Changing a minibinder against a YlxR family protein

The target was a YlxR family protein from a Chloroflexota bacterium: MTSSHQRPKHIPTRMCISCRSTGAKRGLVRVVRTAEGRVAIDITGKRNGRGAYLCSNPSCWTTALERTSIQSALRLSTFTEEDRATLTSFARTLTLEQPMTSGDVSTRQHGG

The starting design was a minibinder of 89 residues: HHEELEALLLALEEASGTKRQMIQELLEFFQKIIRRLLQGGGSPDAIMIEMIDKFREEIKNRGTKFKRIFIRLFRTMFVIFQEFKEANQ

Predicted starting complex, target first:
Amino acid sequence: MTSSHQRPKHIPTRMCISCRSTGAKRGLVRVVRTAEGRVAIDITGKRNGRGAYLCSNPSCWTTALERTSIQSALRLSTFTEEDRATLTSFARTLTLEQPMTSGDVSTRQHGG
Amino acid sequence: HHEELEALLLALEEASGTKRQMIQELLEFFQKIIRRLLQGGGSPDAIMIEMIDKFREEIKNRGTKFKRIFIRLFRTMFVIFQEFKEANQ
């Protein structure tokens, strides 16, 4: 180990936990662990609690929800189905700007 | 987040022409979401997904500017709803 591996200090550390893009705070959405140990969306950045960031690309949210990325980043003891549903429903809002590919095929029968 | 709704209402009073019509349509979507949530019949998050999918079809032929404002409004609704769930916990 060498001390010369130190990166420049003072660099903003906002990074999408799925794709690791950095520096683009305008495109990152903060998720936060609440005092009750639940998960919430923090659009304004004002919420207290341990936070993690996801970019506005819906695929990054799908990846994070399919893996333990959110649990690890927020150090959750429990990741409830209700909280997963909250994040899933929020991620759906991101698809309003995205061209629909798989959704066009899949949702044709579901209607929803 | 009521602040964004208040800002939208104030913009409606000052808006004219196409901008006023756009804001009115957005407020109508807002009202539909609230009405659907109050009706119940499913988990709140499932209802939000249902509303997003329905509105995606309704707005898909609208311009990029309309869609961006719509998405911002929907996010505001989402946050307000999230705060309401936390308050009732």
């Amino acid at each position: 180990m060498t001390s010369s591996h130190q990166r420049p200090k003072h660099i903003p550390t906002r990074m999408c936990i799925s794709c690791r893009s950095t520096g683009a705070k305008r495109g990152l959405v903060r998720v936060v662990r609440t005092a009750e140990g639940r998960v919430a969306i923090d659009i304004t950045g004002k919420r207290n609690g341990r936070g993690a960031y996801l970019c506005s690309n819906p695929s990054c949210w799908t990846t994070a929800l399919e893996r333990t990325s959110i649990q690890s980043a927020l150090r959750l003891s429990t990741f409830t189905e209700e909280d997963r549903a909250t994040l899933t429903s929020f991620a759906r809002t991101l698809t309003l700007e995205q061209p629909m590919t798989s959704g066009d095929v899949s949702t044709r029968q579901h209607g929803g | 987040h009521h602040e964004e709704l208040e800002a939208l209402l104030l913009a409606l009073e000052e808006a004219s022409g196409t901008k006023r019509q756009m804001i009115q349509e957005l407020l109508e979507f807002f009202q539909k979401i609230i009405r659907r949530l109050l009706q119940g019949g499913g988990s709140p998050d499932a209802i939000m997904i249902e509303m997003i999918d329905k509105f995606r079809e309704e707005i898909k032929n609208r311009g990029t500017k309309f869609k961006r404002i719509f998405i911002r409004l929907f996010r505001t609704m989402f946050v307000i709803f999230q705060e309401f769930k936390e308050a009732n916990q």

The site centred on a target helix carrying A85, T86, S89, F90, R92, T93 and L96, with I41, I43 and R47 alongside. From the binder's third helix, D45 hydrogen bonded to target T86 and S89, I49 and I52 lay against the target helix, and D53 formed a salt bridge with target R92. From its fourth helix, F78 rested on target T86, S89 and F90, while F70 and I71 met target L96.

All structures and binding effects described here came from computation rather than measurement. Each mutant was made from, and compared with, the best design so far, called the baseline.

The F78L/Q82N mutant showed far poorer predicted binding and could not be placed reliably on the target. Leucine removed the aromatic ring beside target F90, and asparagine shortened a side chain that had hydrogen bonded to the backbone of target I41. Either loss could have been responsible.

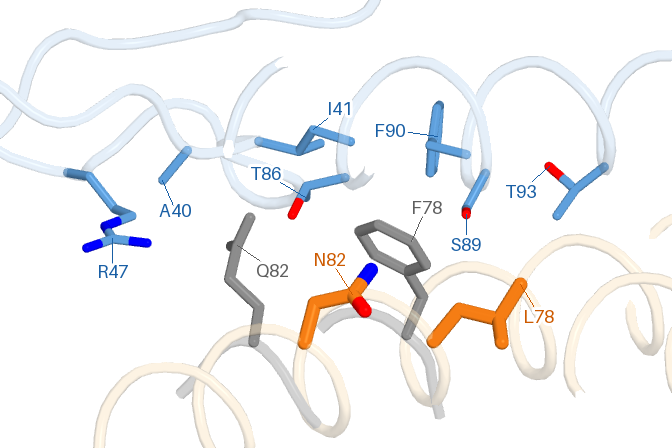
F78L/Q82N near target I41, T86, S89 and F90, with old side chains gray, new ones orange and target residues blue. Only one of the repeated predictions is pictured each time, with dashes for its possible hydrogen bonds; the description keeps to bonds found in a majority of the models.

The I52V/K60Q mutant, set against the baseline, was predicted to be a stronger binder. Valine, one carbon smaller, kept isoleucine's contacts with target R92, T93 and L96. Q60 grazed target M100, whereas lysine had had no steady partner. Neither change was tested alone, and both were carried forward.

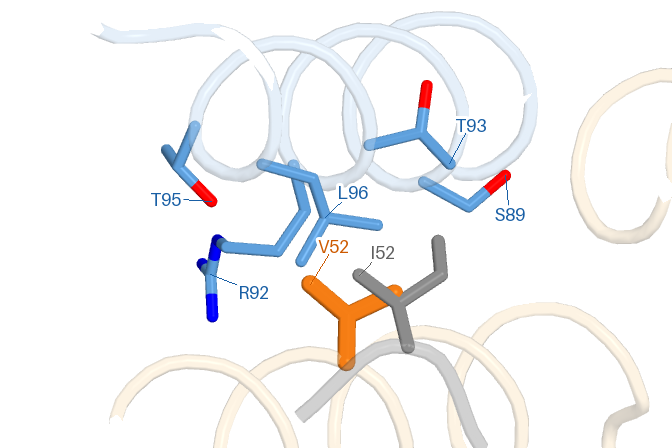
I52V beside target R92, T93 and L96.

With R75Q, affinity for the target was expected to decrease. Glutamine stayed against target F90 but exchanged a salt bridge with target E97 for a hydrogen bond to T93. Binder D45 and I49 also lost packing against target S89. In this setting, the neutral bond apparently did not repay those losses.

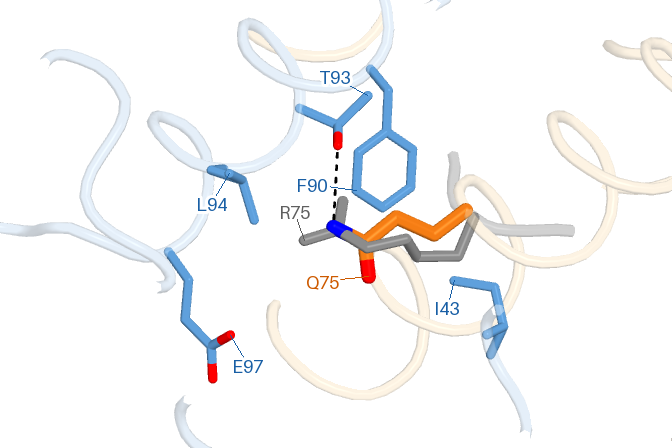
R75Q beside target F90, T93 and E97.

Modelled binding under D45N/I49D/F74L was impaired. N45 hydrogen bonded to target T86 instead of S89, while D49 bonded to S89 and formed a salt bridge with target R92. L74 kept the contact with target T93 but lost L96. New polar contacts were thus no guarantee of a better design.

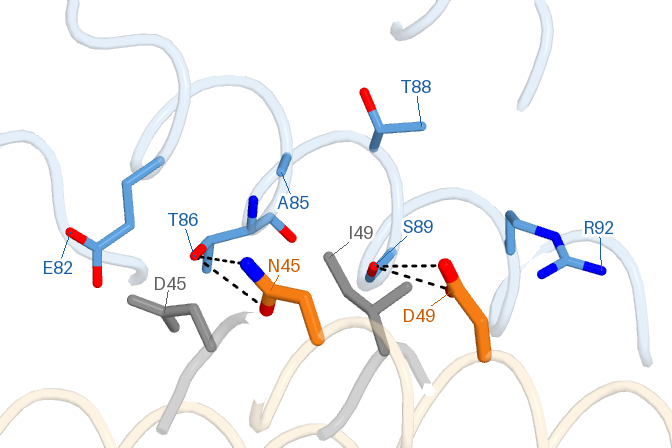
D45N/I49D near target T86, S89 and R92.

Predicted binding with K67L/V79Y worsened sharply, leaving no dependable model of the complex. K67 had only brushed target L96 and Q98, and V79 had brushed I43. Such light contacts explain little, although the bulky tyrosine may have lacked room.

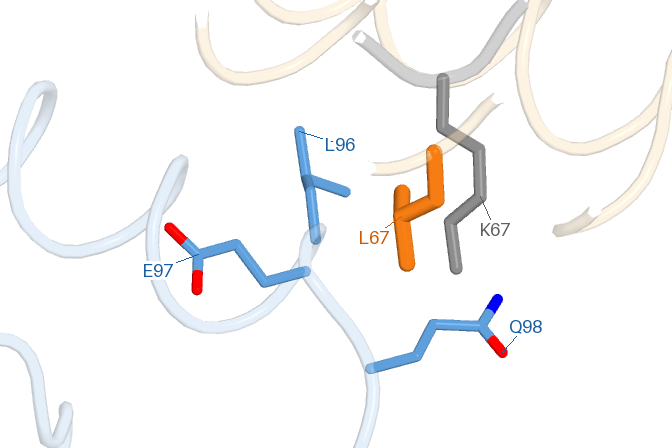
K67L beside target L96, E97 and Q98.

The D45S/M48Y mutant showed poorer computed binding. Serine bonded to the backbone of target A85, giving up aspartate's bond to S89. Tyrosine lay against target S89 as methionine had, so its larger ring found no new partner. Binder F74 also slipped off target L96, which may have contributed.

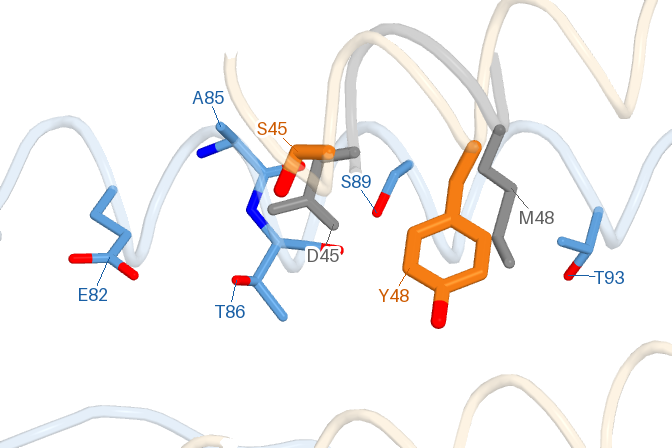
D45S/M48Y near target A85, T86 and S89.

The D45N mutant, set against the baseline, was a weaker binder in the prediction. Asparagine hydrogen bonded to target T86 and the backbone of E82 but left S89. Since the two side chains are similar in size, the lost charge or the rearranged bonds probably mattered in this design.

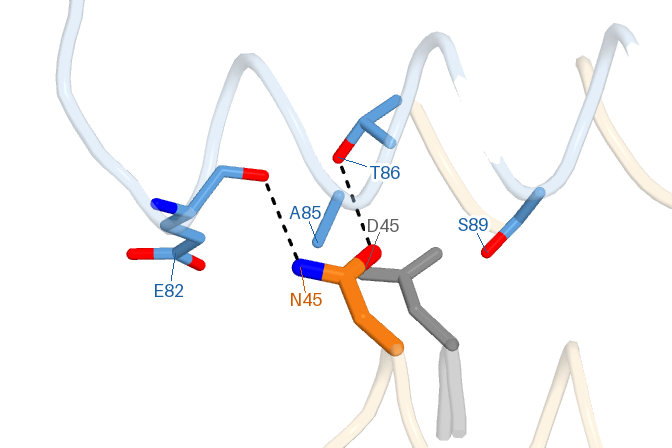
D45N beside target E82, A85, T86 and S89.

With D45N/I49D, affinity was expected to fall. D49 again engaged target S89 and R92, but binder V52 lost target T93, and binder F78 lost target I41 and T86. The added salt bridge did not rescue D45N, perhaps because it came at the expense of packing elsewhere.

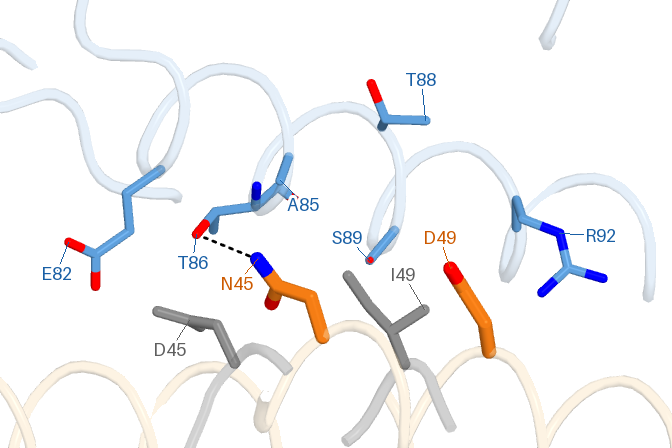
D45N/I49D near target A85, T86, S89 and R92.

Predicted binding under D45N/I71A/Q82H was improved, and the binder shifted on the target. N45 bonded to target T86 while staying against S89, and the smaller A71 still met target L96 and E97. H82 rested on target T86, abandoning glutamine's bond to the I41 backbone. Binder R56 gained a bond to the backbone of target T95, and R75 reached target T93 and L94. Because D45N alone had been unfavorable, the gain presumably needed one or both of its companions. All three entered the baseline.

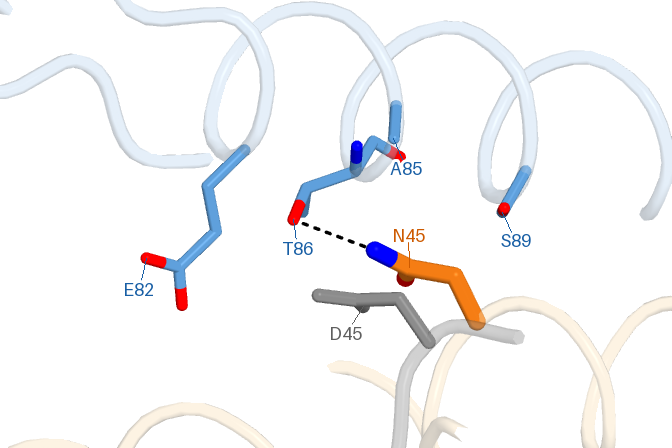
D45N beside target A85, T86 and S89.

Computed binding with R56I/Q60N/F78Q worsened greatly, and no trustworthy arrangement emerged. R56 had bonded to the backbone of target T95 and P99 and paired with D104, which isoleucine's side chain cannot do. Q60, which had touched target M100, was shortened, and a polar amide replaced the ring against target F90. Any of these might have mattered.

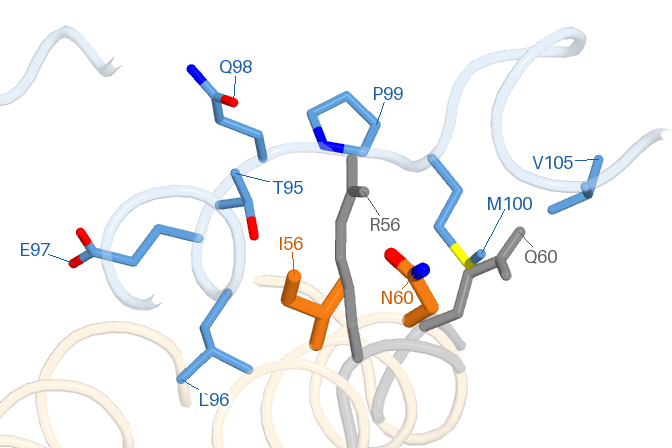
R56I/Q60N, laid onto the earlier design's pose, near target T95, P99 and M100.

The F74H/F78I mutant showed much poorer predicted binding, with its position on the target unresolved. The two phenylalanines had covered the target helix, F74 at T93 and L96, and F78 at T86, S89 and F90. A more polar histidine and a branched isoleucine probably could not reproduce that broad nonpolar surface.

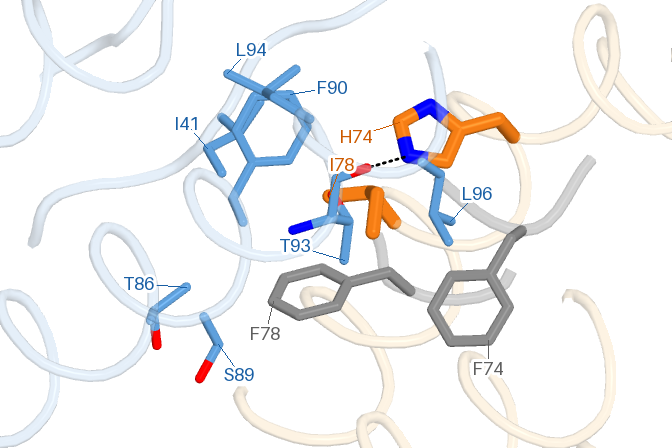
F74H/F78I near target T86, F90, T93 and L96.

The N45Q/I49K mutant was modelled as a far weaker binder than the baseline and found no convincing fit. Glutamine lengthened the side chain that had bonded to target T86. Lysine replaced a nonpolar contact on target S89 with a positive charge, which nearby target R92 may have repelled.

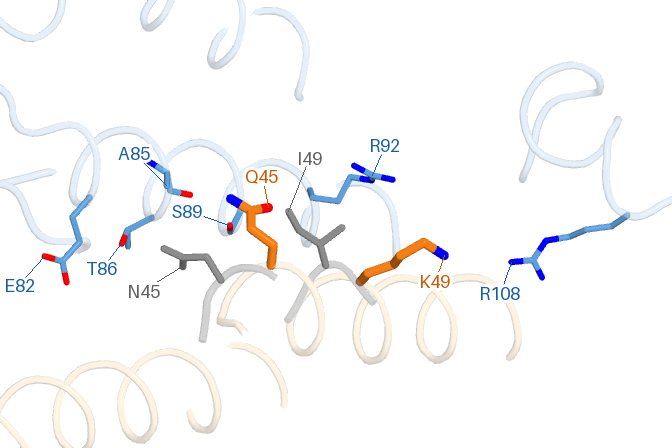
N45Q/I49K, laid onto the earlier design's pose, near target T86, S89 and R92.

With D53W/R56L, affinity was expected to drop steeply, and the complex could not be modelled with confidence. D53 had paired with target R92, and R56 with target D104. Hydrophobic replacements can form neither salt bridge, suggesting that this stretch needed polar partners, though tryptophan's bulk could also have interfered.

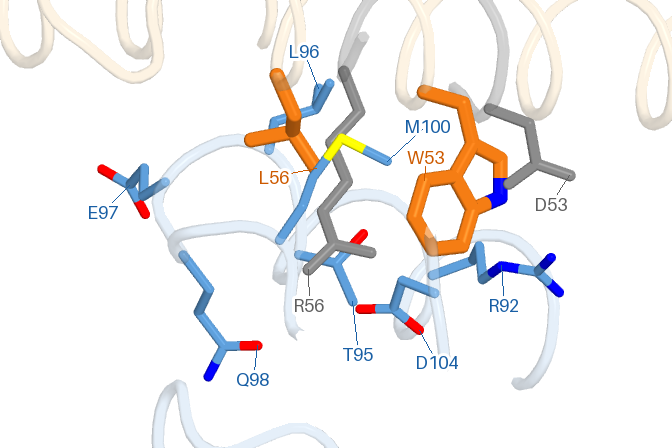
D53W/R56L, laid onto the earlier design's pose, near target R92, T95 and D104.

Predicted binding under R75Q, now made in the newer baseline, was improved. As before, glutamine gave up the salt bridge with target E97, stayed on F90 and hydrogen bonded to T93. This time it also packed against T93, the binder's contacts with target S89 survived, and binder I49 gained target R92. The shifted interface may have suited the shorter side chain, a reminder that a change's value depends on its surroundings. Q75 was kept.

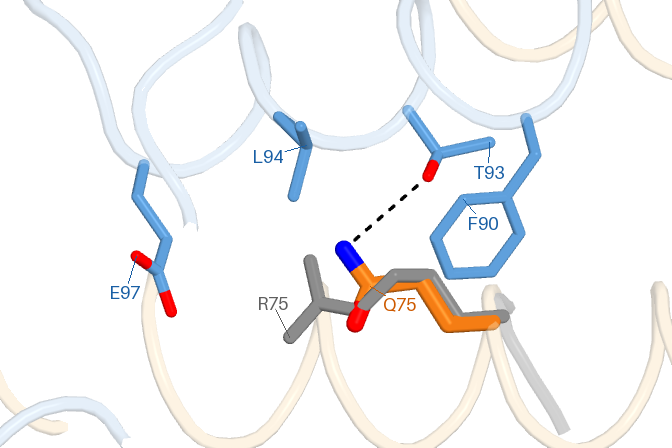
R75Q beside target F90, T93, L94 and E97.

Modelled binding with I49V/F55L worsened severely, and the binder's placement became uncertain. I49 had lain against target S89 and R92, while F55 had only skimmed target L96. These contacts hardly explain so large an effect, though F55 may have helped support the binder's own fold.

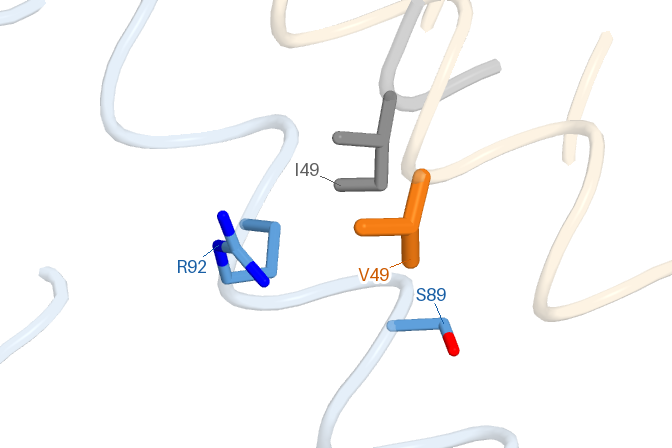
I49V beside target S89 and R92.

The N45S/R56M/F74T mutant showed far poorer computed binding, with the binder repositioned. S45 bonded to target E82 instead of T86. M56 settled against target R92, T93 and L96, without arginine's hydrogen bonds or salt bridge. T74 lost target L96, and binder V52 lost target R92 and T93. The new contacts seemingly did not make up for those displaced.

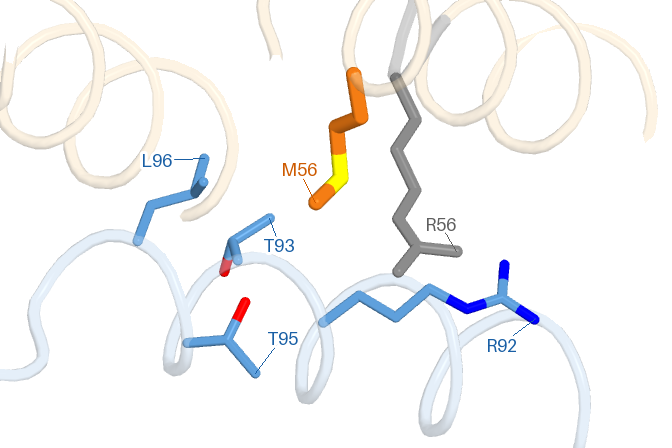
R56M, with the old binder laid onto the new pose, near target R92, T93 and L96.

With A7M/I49N, affinity was expected to increase. N49 hydrogen bonded to the hydroxyl-bearing target S89, which isoleucine had merely rested against, and remained beside R92. Binder F78 gained target T93, while R56 traded its backbone bonds for another hydrogen bond to target T95. Binder position 7 had no lasting target contact before or after, making I49N the likelier cause, though this was not isolated. Both changes joined the baseline.

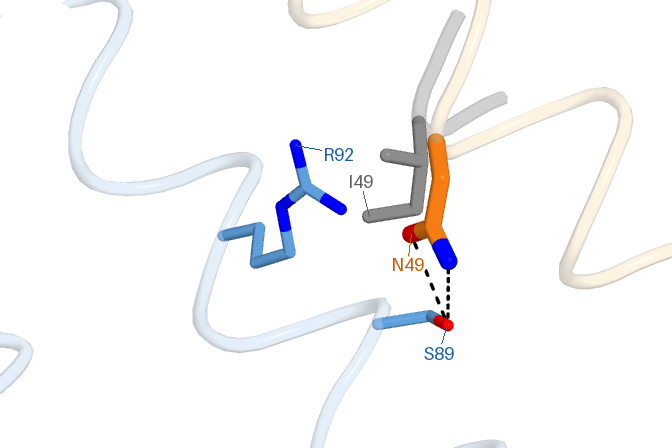
I49N beside target S89 and R92.

Predicted binding under R62G was greatly impaired. Neither residue at this binder loop position held a steady target contact, yet binder F70 lost target L96, F74 lost target T93, and Q75 lost its bond to T93. Glycine makes a backbone more flexible, so it may have loosened the loop that positions the fourth helix.

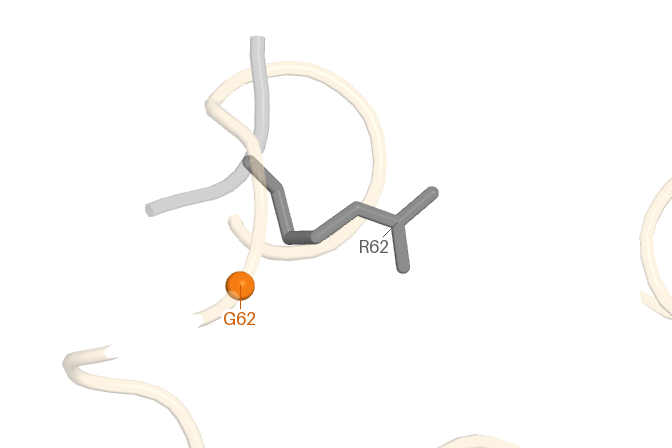
R62G, with no target residue close enough to be drawn.

Computed binding with R56P/F78P/E86A worsened drastically, and no reliable complex was obtained. The changes removed R56's bond to target T95, the F78 ring on the target helix, and binder E86's faint contact with target R47. Proline also lacks the backbone hydrogen that helices use for bonding, so both contacting helices may have been distorted.

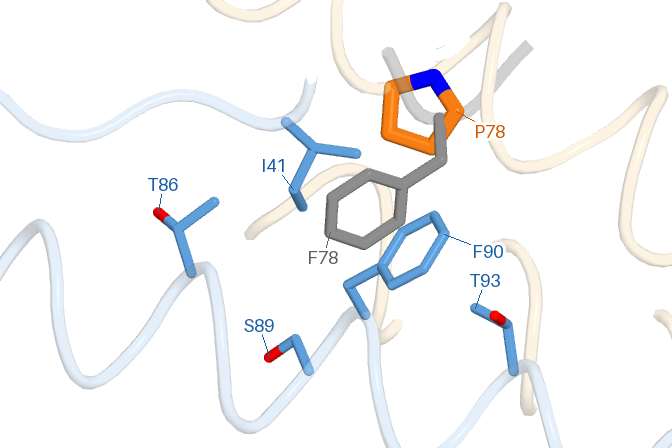
F78P, laid onto the earlier design's pose, near target T86, S89, F90 and T93.

The best design overall carried A7M/D45N/I49N/I52V/K60Q/I71A/R75Q/Q82H. It was predicted to bind far better than the starting design, with a confidently modelled interface.

Its sequence was: HHEELEMLLLALEEASGTKRQMIQELLEFFQKIIRRLLQGGGSPNAIMNEMVDKFREEIQNRGTKFKRIFARLFQTMFVIFHEFKEANQ

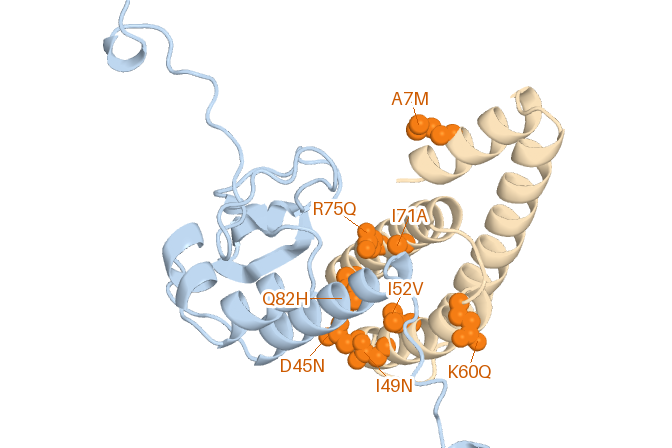
The whole final complex, with the target pale blue, the binder pale orange and side chains that differ from the start as orange spheres.

For this target, the predictions favored a binder that covered the helix from T86 to L96 with nonpolar side chains. Binder F78 lay over target T86, S89, F90 and T93, and F74 over T93 and L96. Every mutant replacing either ring fared worse, although each carried other changes too. Binder F70 added a ring at target L96, while compact V52 and A71 sufficed beside it.

Around that patch, the predictions favored neutral amides facing the target's hydroxyl groups: binder N45 at T86, N49 at S89 and Q75 at T93. N45 and Q75 were favored only in the shifted arrangement that included A71 and H82. At the edges, binder D53 and E83 supplied acidic partners for target R92 and R47, R56 offered a long hydrogen bond donor to target T95, and Q60 touched target M100.

The predictions argued against mutants that shrank the central aromatic residues, made binder positions 53 or 56 hydrophobic, put lysine at 49 near target R92, or placed proline in the contacting helices, all judged from combined changes. They also disfavored glycine at binder position 62, even though it lay away from the target.